The target is a histone deacetylase interacting domain-containing protein from Basidiomycota, possibly a single domain of it.

Target sequence (residues named without a prefix): MATLNVKDALSYLDQVKVQFAEHPDVYNRFLDIMKDFKSQTIDTPGVIERVSTLFRGHPSLIQGFNTFLPPGYRIERPAALASPAQSTG

Starting antibody Fv (heavy chain H: and light chain L:, each numbered sequentially): VH: QVQLQQPGAELVRPGASVKLSCKASGYTFTDYYINWFKQRPDQGLEWIGRIDPEDGETHYNQKFKDKAILTVDRSSSTAYMQLSSLTSEDSAVYYCTREPDKDFTDDYFDYWGQGTSVTVSS VL: DVVMTQTPLSLPVSLGDQASISCRSSQTLLPLLSLFHFHWYLQKPGQSPKLLIYKTLFRYSGVPDRFSGSGSGTDFTLKISRVEAEDLGVYFCSQDGQLPPTFGGGTKLEIK

Predicted starting complex, target first:
Amino acid sequence: MATLNVKDALSYLDQVKVQFAEHPDVYNRFLDIMKDFKSQTIDTPGVIERVSTLFRGHPSLIQGFNTFLPPGYRIERPAALASPAQSTG
Amino acid sequence: QVQLQQPGAELVRPGASVKLSCKASGYTFTDYYINWFKQRPDQGLEWIGRIDPEDGETHYNQKFKDKAILTVDRSSSTAYMQLSSLTSEDSAVYYCTREPDKDFTDDYFDYWGQGTSVTVSS
Amino acid sequence: DVVMTQTPLSLPVSLGDQASISCRSSQTLLPLLSLFHFHWYLQKPGQSPKLLIYKTLFRYSGVPDRFSGSGSGTDFTLKISRVEAEDLGVYFCSQDGQLPPTFGGGTKLEIK
């Protein structure tokens, strides 16, 4: 993304906070992943793994986060995401 | 008014240690990190480390982890940096700075001390 | 460590000119982090650095509106729309989106 700015970043953080307003521990865990990257406890692949796990079931948040990844990195959607509570009936 | 007061100069011998002070005023000392920087004309600004005055937790630049020890005295709102085993490479201006708070999005350095010029001479 | 490269190293101007200073980081960190953690400082002769622009685009308290910041990814810019004598000094960009925090080598804004 050639034109991302801090307002886009603030908007994304707000989107995550609003999405998990009833589960503020999820938002706090997202912030902890970012802090771990800052401290070099994890690298970009580590961030991708933790964010994809944390936002499982939330494809719009995953796609939003992908816009903030360096070139060549992307969180892929699980192929098994056919439907929630899939029944054979 | 937020102020970070540092002594202006220290003249020290090679092999000695020096303890630099940074007295904070005008804000709640324990609410903000204190960071330390080294500035030389040929090396620019280098981050040495930071300390949380609330609990004394520190993070060091790996380059300085055997050179610098950061401490605080909460009762006097003063941060300290001890530099050991001084050589001519340690001659520089040393700044203390404040981060505005401990929040993820607000960790810039908004107030700087006036700096202490350390001269290591044989 | 993330290396911050500033250009130009020296920027001679006449008073009233527009000035533009560029800063590039050596690697693409998480852009979410770099946008919040990219800042500009001004160091006037004989003084300590002073915060000028924080979070890429916000002016710190007391900074005139002739200063503006922009950028994203690895490329960041500081602009001064009309240089005044009080603006002379050395400008530093910085990142603290990944420890250790690092500074550019400086751009000296000086009179032609």

Every structure and outcome here is a computed prediction, and none was measured in a lab.

The first variant, L:p.Pro31Ala/p.Leu32Thr/p.Gly97Asp/p.Gln98Gly, was a far poorer predicted binder than the starting design. In the original CDR-L1, L:Pro31 lay against Phe68, Leu69 and Pro70, and L:Leu32 against Ala9, Phe30 and Phe68. In CDR-L3, L:Gln98 met Phe37 and Gln40. The variant could not be placed reliably on the target, so the damage could not be traced to any one mutation.

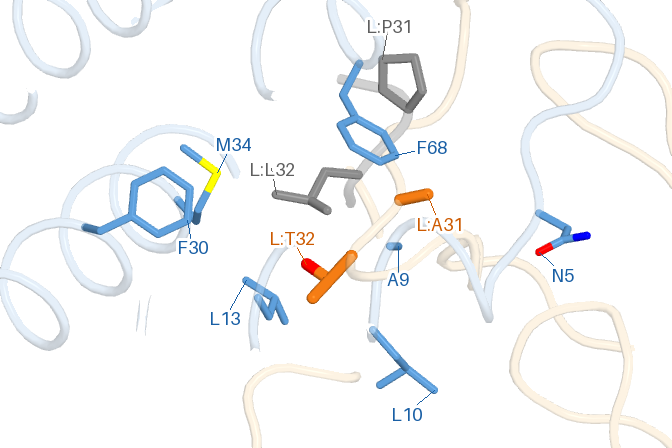
L:p.Pro31Ala/p.Leu32Thr laid onto the earlier pose near Phe30 and Phe68, with old side chains gray, new ones orange and target residues blue. Each close-up shows one of several predicted models, with close polar atoms joined by dashes; the text counts only contacts that most of the models share.

With L:p.Phe36Tyr/p.Gly97Arg, predicted affinity fell sharply. L:Phe36 had rested on Val6, Ala9, Leu10 and Leu13, while L:Gly97 grazed Phe37 and Lys38. No dependable pose emerged. A hydroxyl on a greasy helix face or a positive charge near Lys38 could each have been costly.

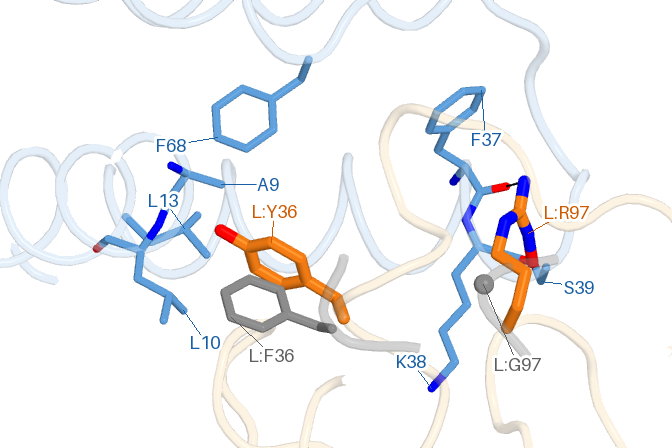
L:p.Phe36Tyr/p.Gly97Arg with Leu10, Leu13, Phe37 and Lys38.

L:p.Leu33Tyr/p.Leu35Gly/p.Asp96Gln/p.Pro100Thr was predicted to be neutral, and the starting design remained the running best. The pose shifted: L:Tyr33 met Leu4 instead of Met34 and Phe37, and L:Gly35 gave up Asn5 and Val6. L:Gln96 kept a backbone-mediated hydrogen bond with Lys38, while L:Thr100 lost a faint contact with Gln40. Gains elsewhere, including a hydrogen bond from L:Gln98 to Gln40, may have offset the losses.

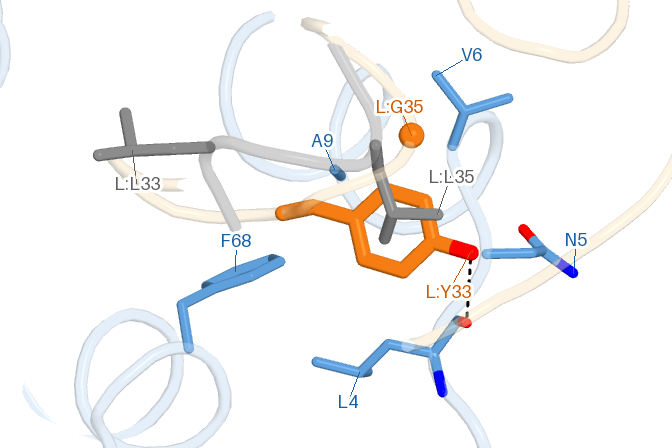
L:p.Leu33Tyr/p.Leu35Gly near Leu4, Asn5 and Val6, with the old binder laid onto the new pose.

L:p.Leu32Thr on its own was predicted to be strongly deleterious. With the leucine gone from Ala9, Phe30 and Phe68, the binder had no well-defined position. Threonine is shorter and partly polar, and probably could not fill this aromatic pocket. This mutation alone would have been enough to explain the first variant's result.

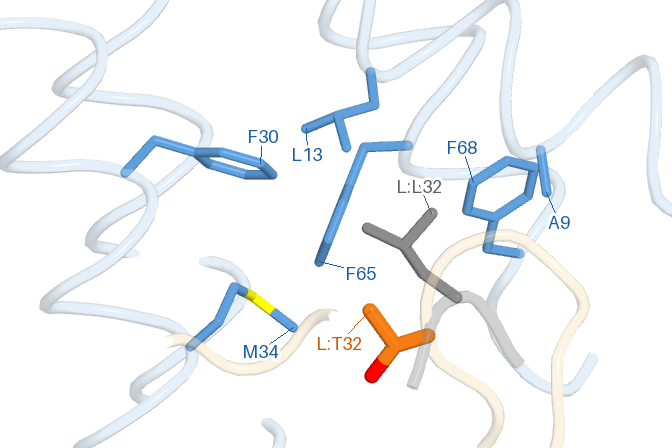
L:p.Leu32Thr with Ala9, Phe30 and Phe68.

L:p.Phe36Leu gave a far better predicted binder and became the running best. Where the phenylalanine had spanned Val6, Ala9, Leu10 and Leu13, the leucine touched only Ala9 and Leu10. That smaller footprint does not itself explain the gain. Perhaps a compact, nonpolar side chain let the loop settle more comfortably against the helix.

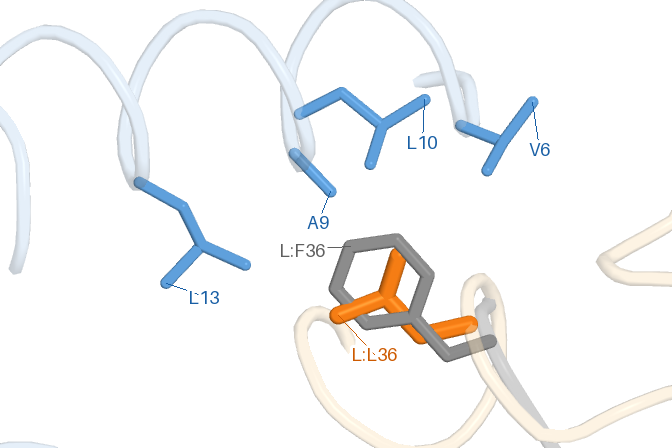
L:p.Phe36Leu with Val6, Ala9, Leu10 and Leu13.

The modelled interface deteriorated severely with L:p.Leu29Phe/p.Leu30Lys/p.Leu32Glu/p.Leu99Asn, and no trustworthy pose was found. L:Leu29 had been peripheral, but L:Leu30 had covered Met34, Phe37 and Val47, and L:Leu32 had filled the pocket by Phe30 and Phe68. Burying charges at those sites was a likely problem. L:Leu99, which had lain against Lys38 and Ser39, was replaced at the same time.

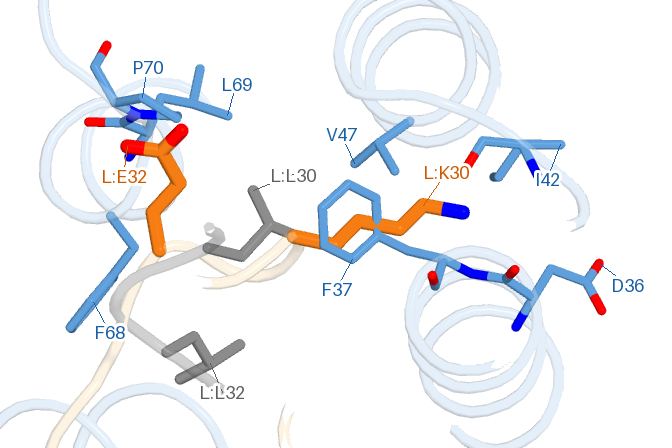
L:p.Leu30Lys/p.Leu32Glu laid onto the earlier pose near Phe37, Val47 and Phe68.

Predicted affinity dropped steeply with L:p.Leu36Phe/p.Leu57Lys. The restored phenylalanine regained its broad footprint on the helix, but L:Phe58 lost Leu10, and L:Lys57 in CDR-L2 did not keep the leucine's contact with Val6. H:Arg50 also came close to the like-charged Lys38. Undoing the earlier gain could account for much of the drop, so the lysine's share was unclear.

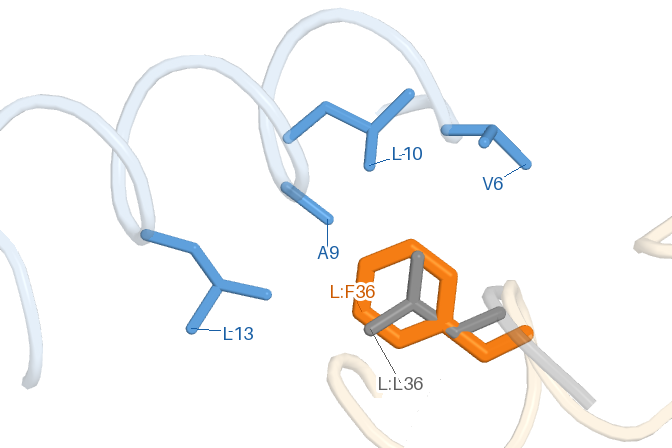
L:p.Leu36Phe with Val6, Ala9, Leu10 and Leu13.

L:p.Leu30Ser/p.Pro31Leu/p.Phe58Tyr/p.Gln98Arg was a poorer predicted binder than the running best. L:Ser30 let go of Met34, Phe37 and Val47, and L:Leu31 only brushed Phe68. L:Tyr58 kept Val6 but not Leu10, and L:Arg98 leaned on Phe37 in place of Gln40. L:Leu32 also slipped away from Phe30. The missing hydrophobic bulk at L:30 was a plausible cause, and could have masked useful mutations alongside it.

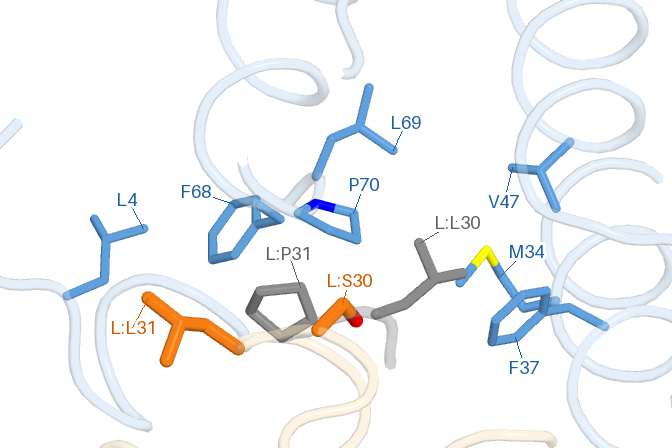
L:p.Leu30Ser/p.Pro31Leu with Phe37, Val47, Phe68 and Leu69.

L:p.Asp96Gln left predicted affinity about level and was not kept. The aspartate's hydrogen bond with Lys38 gave way to a glancing contact. Neither that bond nor the negative charge seemed essential in this design.

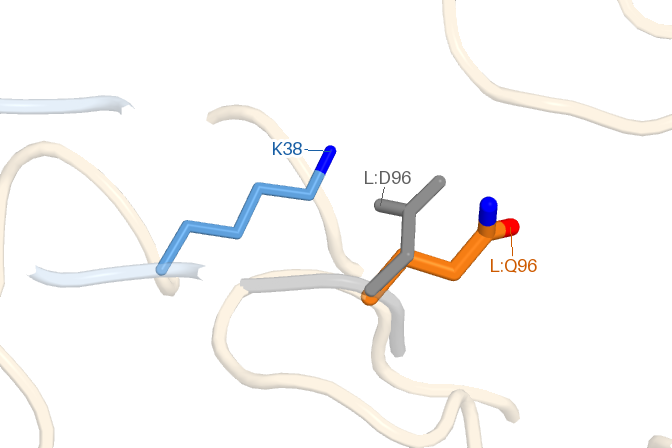
L:p.Asp96Gln beside Lys38.

L:p.Leu36Gln was predicted to be highly deleterious. The glutamine touched Val6 and Ala9 but lost Leu10, as did L:Phe58. Glutamine is close to leucine in size, so this suggested that the site needed nonpolar character as well as modest bulk.

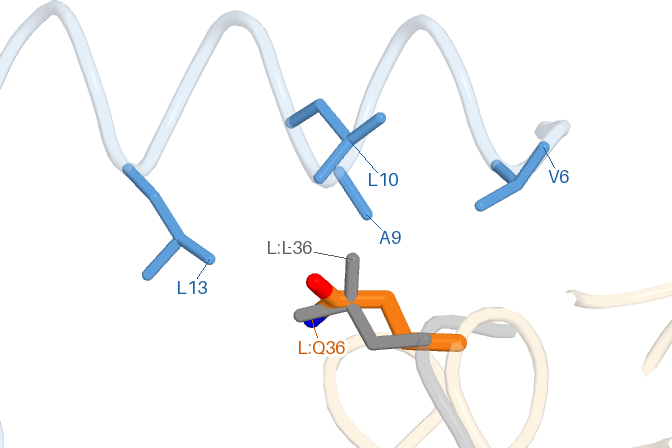
L:p.Leu36Gln with Val6, Ala9 and Leu10.

The modelled interface improved with H:p.Thr105Leu/L:p.Pro31Leu, which became the running best. In CDR-H3, H:Leu105 settled against Leu13, which the threonine had hardly reached. L:Leu31 gave up the proline's contact with Leu69 but stayed against Phe68 and formed a backbone-to-backbone hydrogen bond with it. Proline has no backbone NH to donate, so replacing it may have enabled that bond. Either mutation, or both, could have supplied the gain.

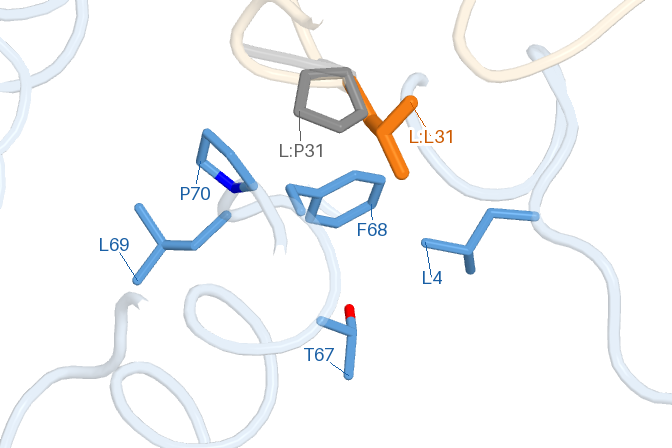
L:p.Pro31Leu with Phe68, Leu69 and Pro70.

L:p.Leu33His/p.Leu35Phe was predicted to be neutral and was set aside. L:His33 retained Met34, Phe37 and Lys38 and added a hydrogen bond to the Met34 backbone. L:Phe35 spread beyond Asn5 and Val6 to Leu4 and Ala9. Those gains may have been cancelled as H:Leu105 lost Leu13, L:Leu32 lost Met34, and H:Arg50 approached Lys38.

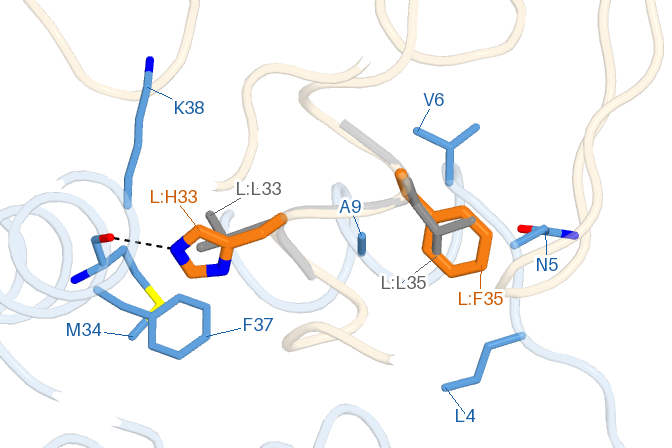
L:p.Leu33His/p.Leu35Phe with Leu4, Val6, Met34 and Phe37.

L:p.Leu30Ser by itself made a much poorer predicted binder. The leucine had bridged Met34, Phe37 and Leu69, whereas the serine just skimmed Phe37. Next door, L:Leu31 lost its packing against Phe68, suggesting that L:Leu30 both covered a hydrophobic patch and held its neighbor in place.

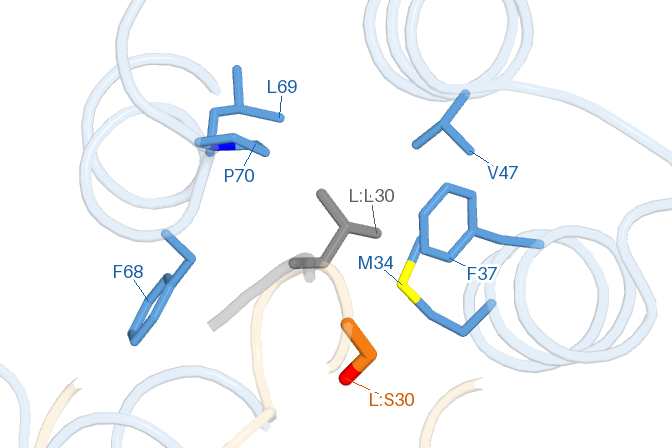
L:p.Leu30Ser with Met34, Phe37, Phe68 and Leu69.

With H:p.Leu105Ala/L:p.Thr28Asp/p.Leu32Asn/p.Leu33Ile, the modelled interface deteriorated badly. The pose moved, H:Ala105 scarcely reached Leu13, and L:Asp28 left Pro70. L:Asn32 abandoned the hydrophobic pocket for a hydrogen bond to the Thr67 backbone, L:Ile33 switched to Phe68, and the backbone bond between L:Leu31 and Phe68 disappeared. New polar contacts, including one from H:Asp103 to Tyr27, apparently could not repay the lost packing.

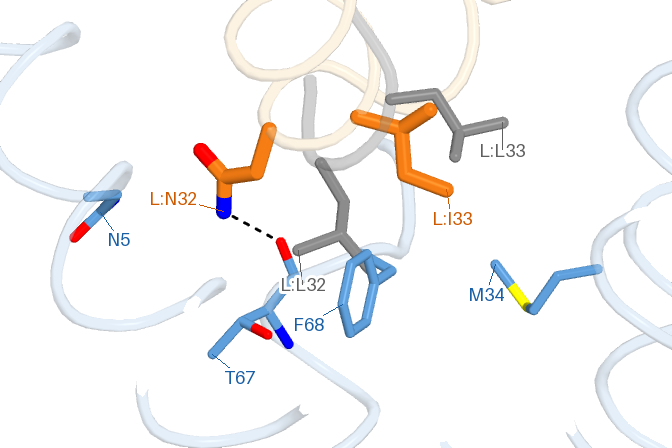
L:p.Leu32Asn/p.Leu33Ile near Met34, Thr67 and Phe68, with the old binder laid onto the new pose.

Predicted affinity fell with H:p.Phe104Tyr/L:p.Leu31Arg/p.Leu32Pro/p.Leu35Val. H:Tyr104 held on to Met34 and Lys35 but traded the target's Leu31 for Lys38, and L:Val35 kept Asn5 and Val6. The larger changes came in between L:30 and L:33. L:Arg31 lost the backbone bond with Phe68, and L:Pro32 reached only Phe65 and Phe68, leaving Ala9, Leu13, Phe30 and Met34. An underfilled pocket again seemed a likely contributor.

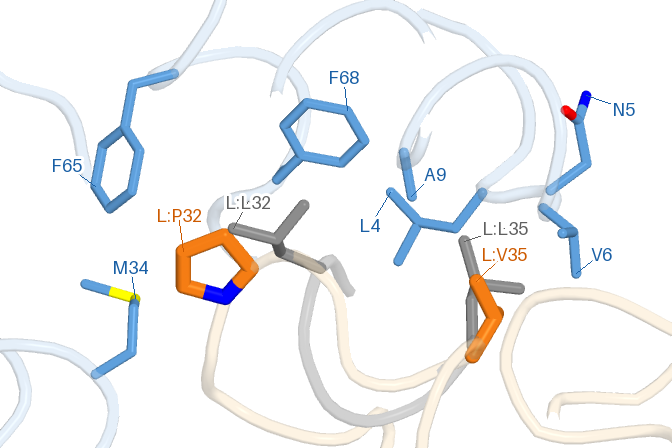
L:p.Leu32Pro/p.Leu35Val with Val6, Ala9, Phe65 and Phe68.

L:p.Leu30Thr was predicted to be deleterious, though less so than serine. The threonine left Met34 and Phe37 and made only light contact with Phe68, Leu69 and Pro70, while L:Leu32 lost Met34. Its extra methyl group may have helped a little, without matching leucine's reach.

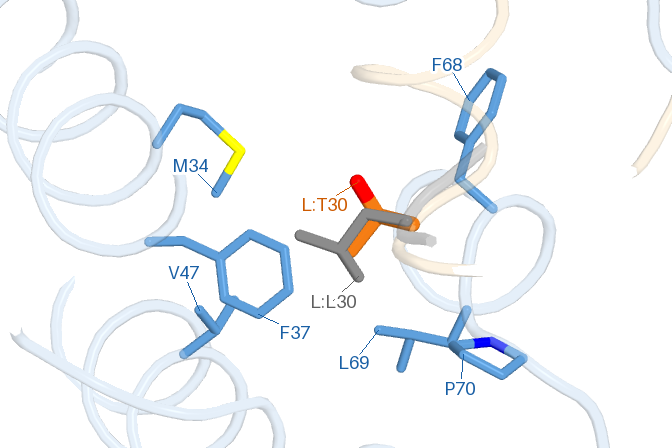
L:p.Leu30Thr with Met34, Phe37, Leu69 and Pro70.

L:p.Leu57Ala/p.Phe58Tyr/p.Gly97Ser/p.Gln98Arg was predicted to be beneficial and became the running best. L:Arg98 kept the glutamine's contact with Gln40, added Phe37, and hydrogen-bonded to the backbones of Phe37 and Ile42. Arginine's long side chain is well suited to reaching backbone carbonyls at the end of a helix. L:Tyr58 covered Val6 as well as Leu10, as L:Ala57 withdrew from Val6, and L:Ser97 stayed marginal. The gain came despite L:Leu30 losing Leu69 and L:Leu32 losing Met34. No mutation was isolated, and the same tyrosine and arginine had appeared in a poorer variant alongside L:Ser30, where the arginine made neither hydrogen bond.

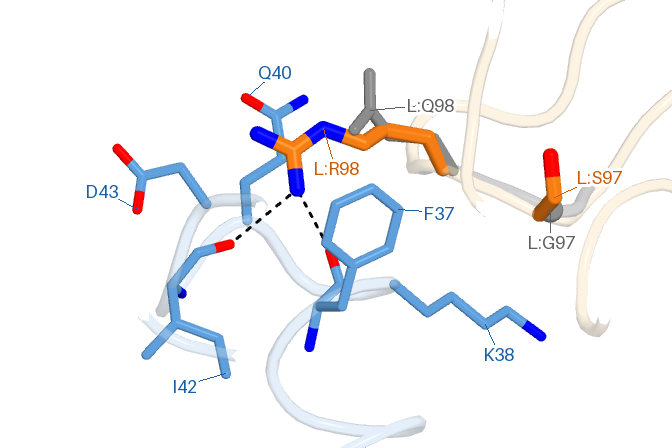
L:p.Gly97Ser/p.Gln98Arg with Phe37, Lys38, Gln40 and Ile42.

That variant was the overall best, a far better predicted binder than the start, with a confidently modelled interface. It carried H:p.Thr105Leu/L:p.Pro31Leu/p.Phe36Leu/p.Leu57Ala/p.Phe58Tyr/p.Gly97Ser/p.Gln98Arg.

Final sequence: VH: QVQLQQPGAELVRPGASVKLSCKASGYTFTDYYINWFKQRPDQGLEWIGRIDPEDGETHYNQKFKDKAILTVDRSSSTAYMQLSSLTSEDSAVYYCTREPDKDFLDDYFDYWGQGTSVTVSS VL: DVVMTQTPLSLPVSLGDQASISCRSSQTLLLLLSLLHFHWYLQKPGQSPKLLIYKTAYRYSGVPDRFSGSGSGTDFTLKISRVEAEDLGVYFCSQDSRLPPTFGGGTKLEIK

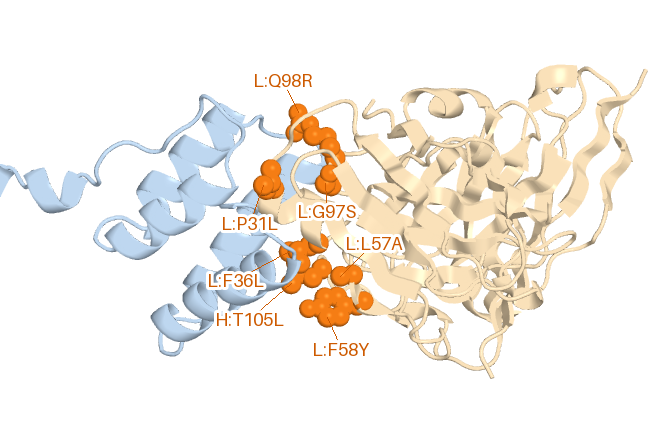
The whole final complex, with the target pale blue, the binder pale orange and side chains that differ from the start shown as orange spheres.

Above all, the predictions favored a leucine-rich CDR-L1 laid across the target's hydrophobic surface. The clearest preferences were for leucine at L:32, against Ala9, Leu13, Phe30 and Phe68; at L:30, against Met34, Phe37 and Val47; and at L:36, against Ala9 and Leu10, where it outdid the larger phenylalanine. With less certainty, because they arrived with other mutations, the predictions favored leucine at H:105 beside Leu13, a backbone free to bond with Phe68 at L:31, tyrosine at L:58 over Val6 and Leu10, and arginine at L:98 reaching the backbones of Phe37 and Ile42.

Around that core, the best model placed H:Phe104 against Met34, Lys35 and Lys38, and held Lys38 through salt bridges from H:Asp107 and L:Asp96 and a backbone bond from L:Leu99. L:96 had tolerated glutamine, and L:33 and L:35 accepted some variation. What the predictions disfavored was a small, polar or charged side chain at L:30 or L:32, a polar or aromatic one at L:36, and trading core hydrophobic packing for new hydrogen bonds.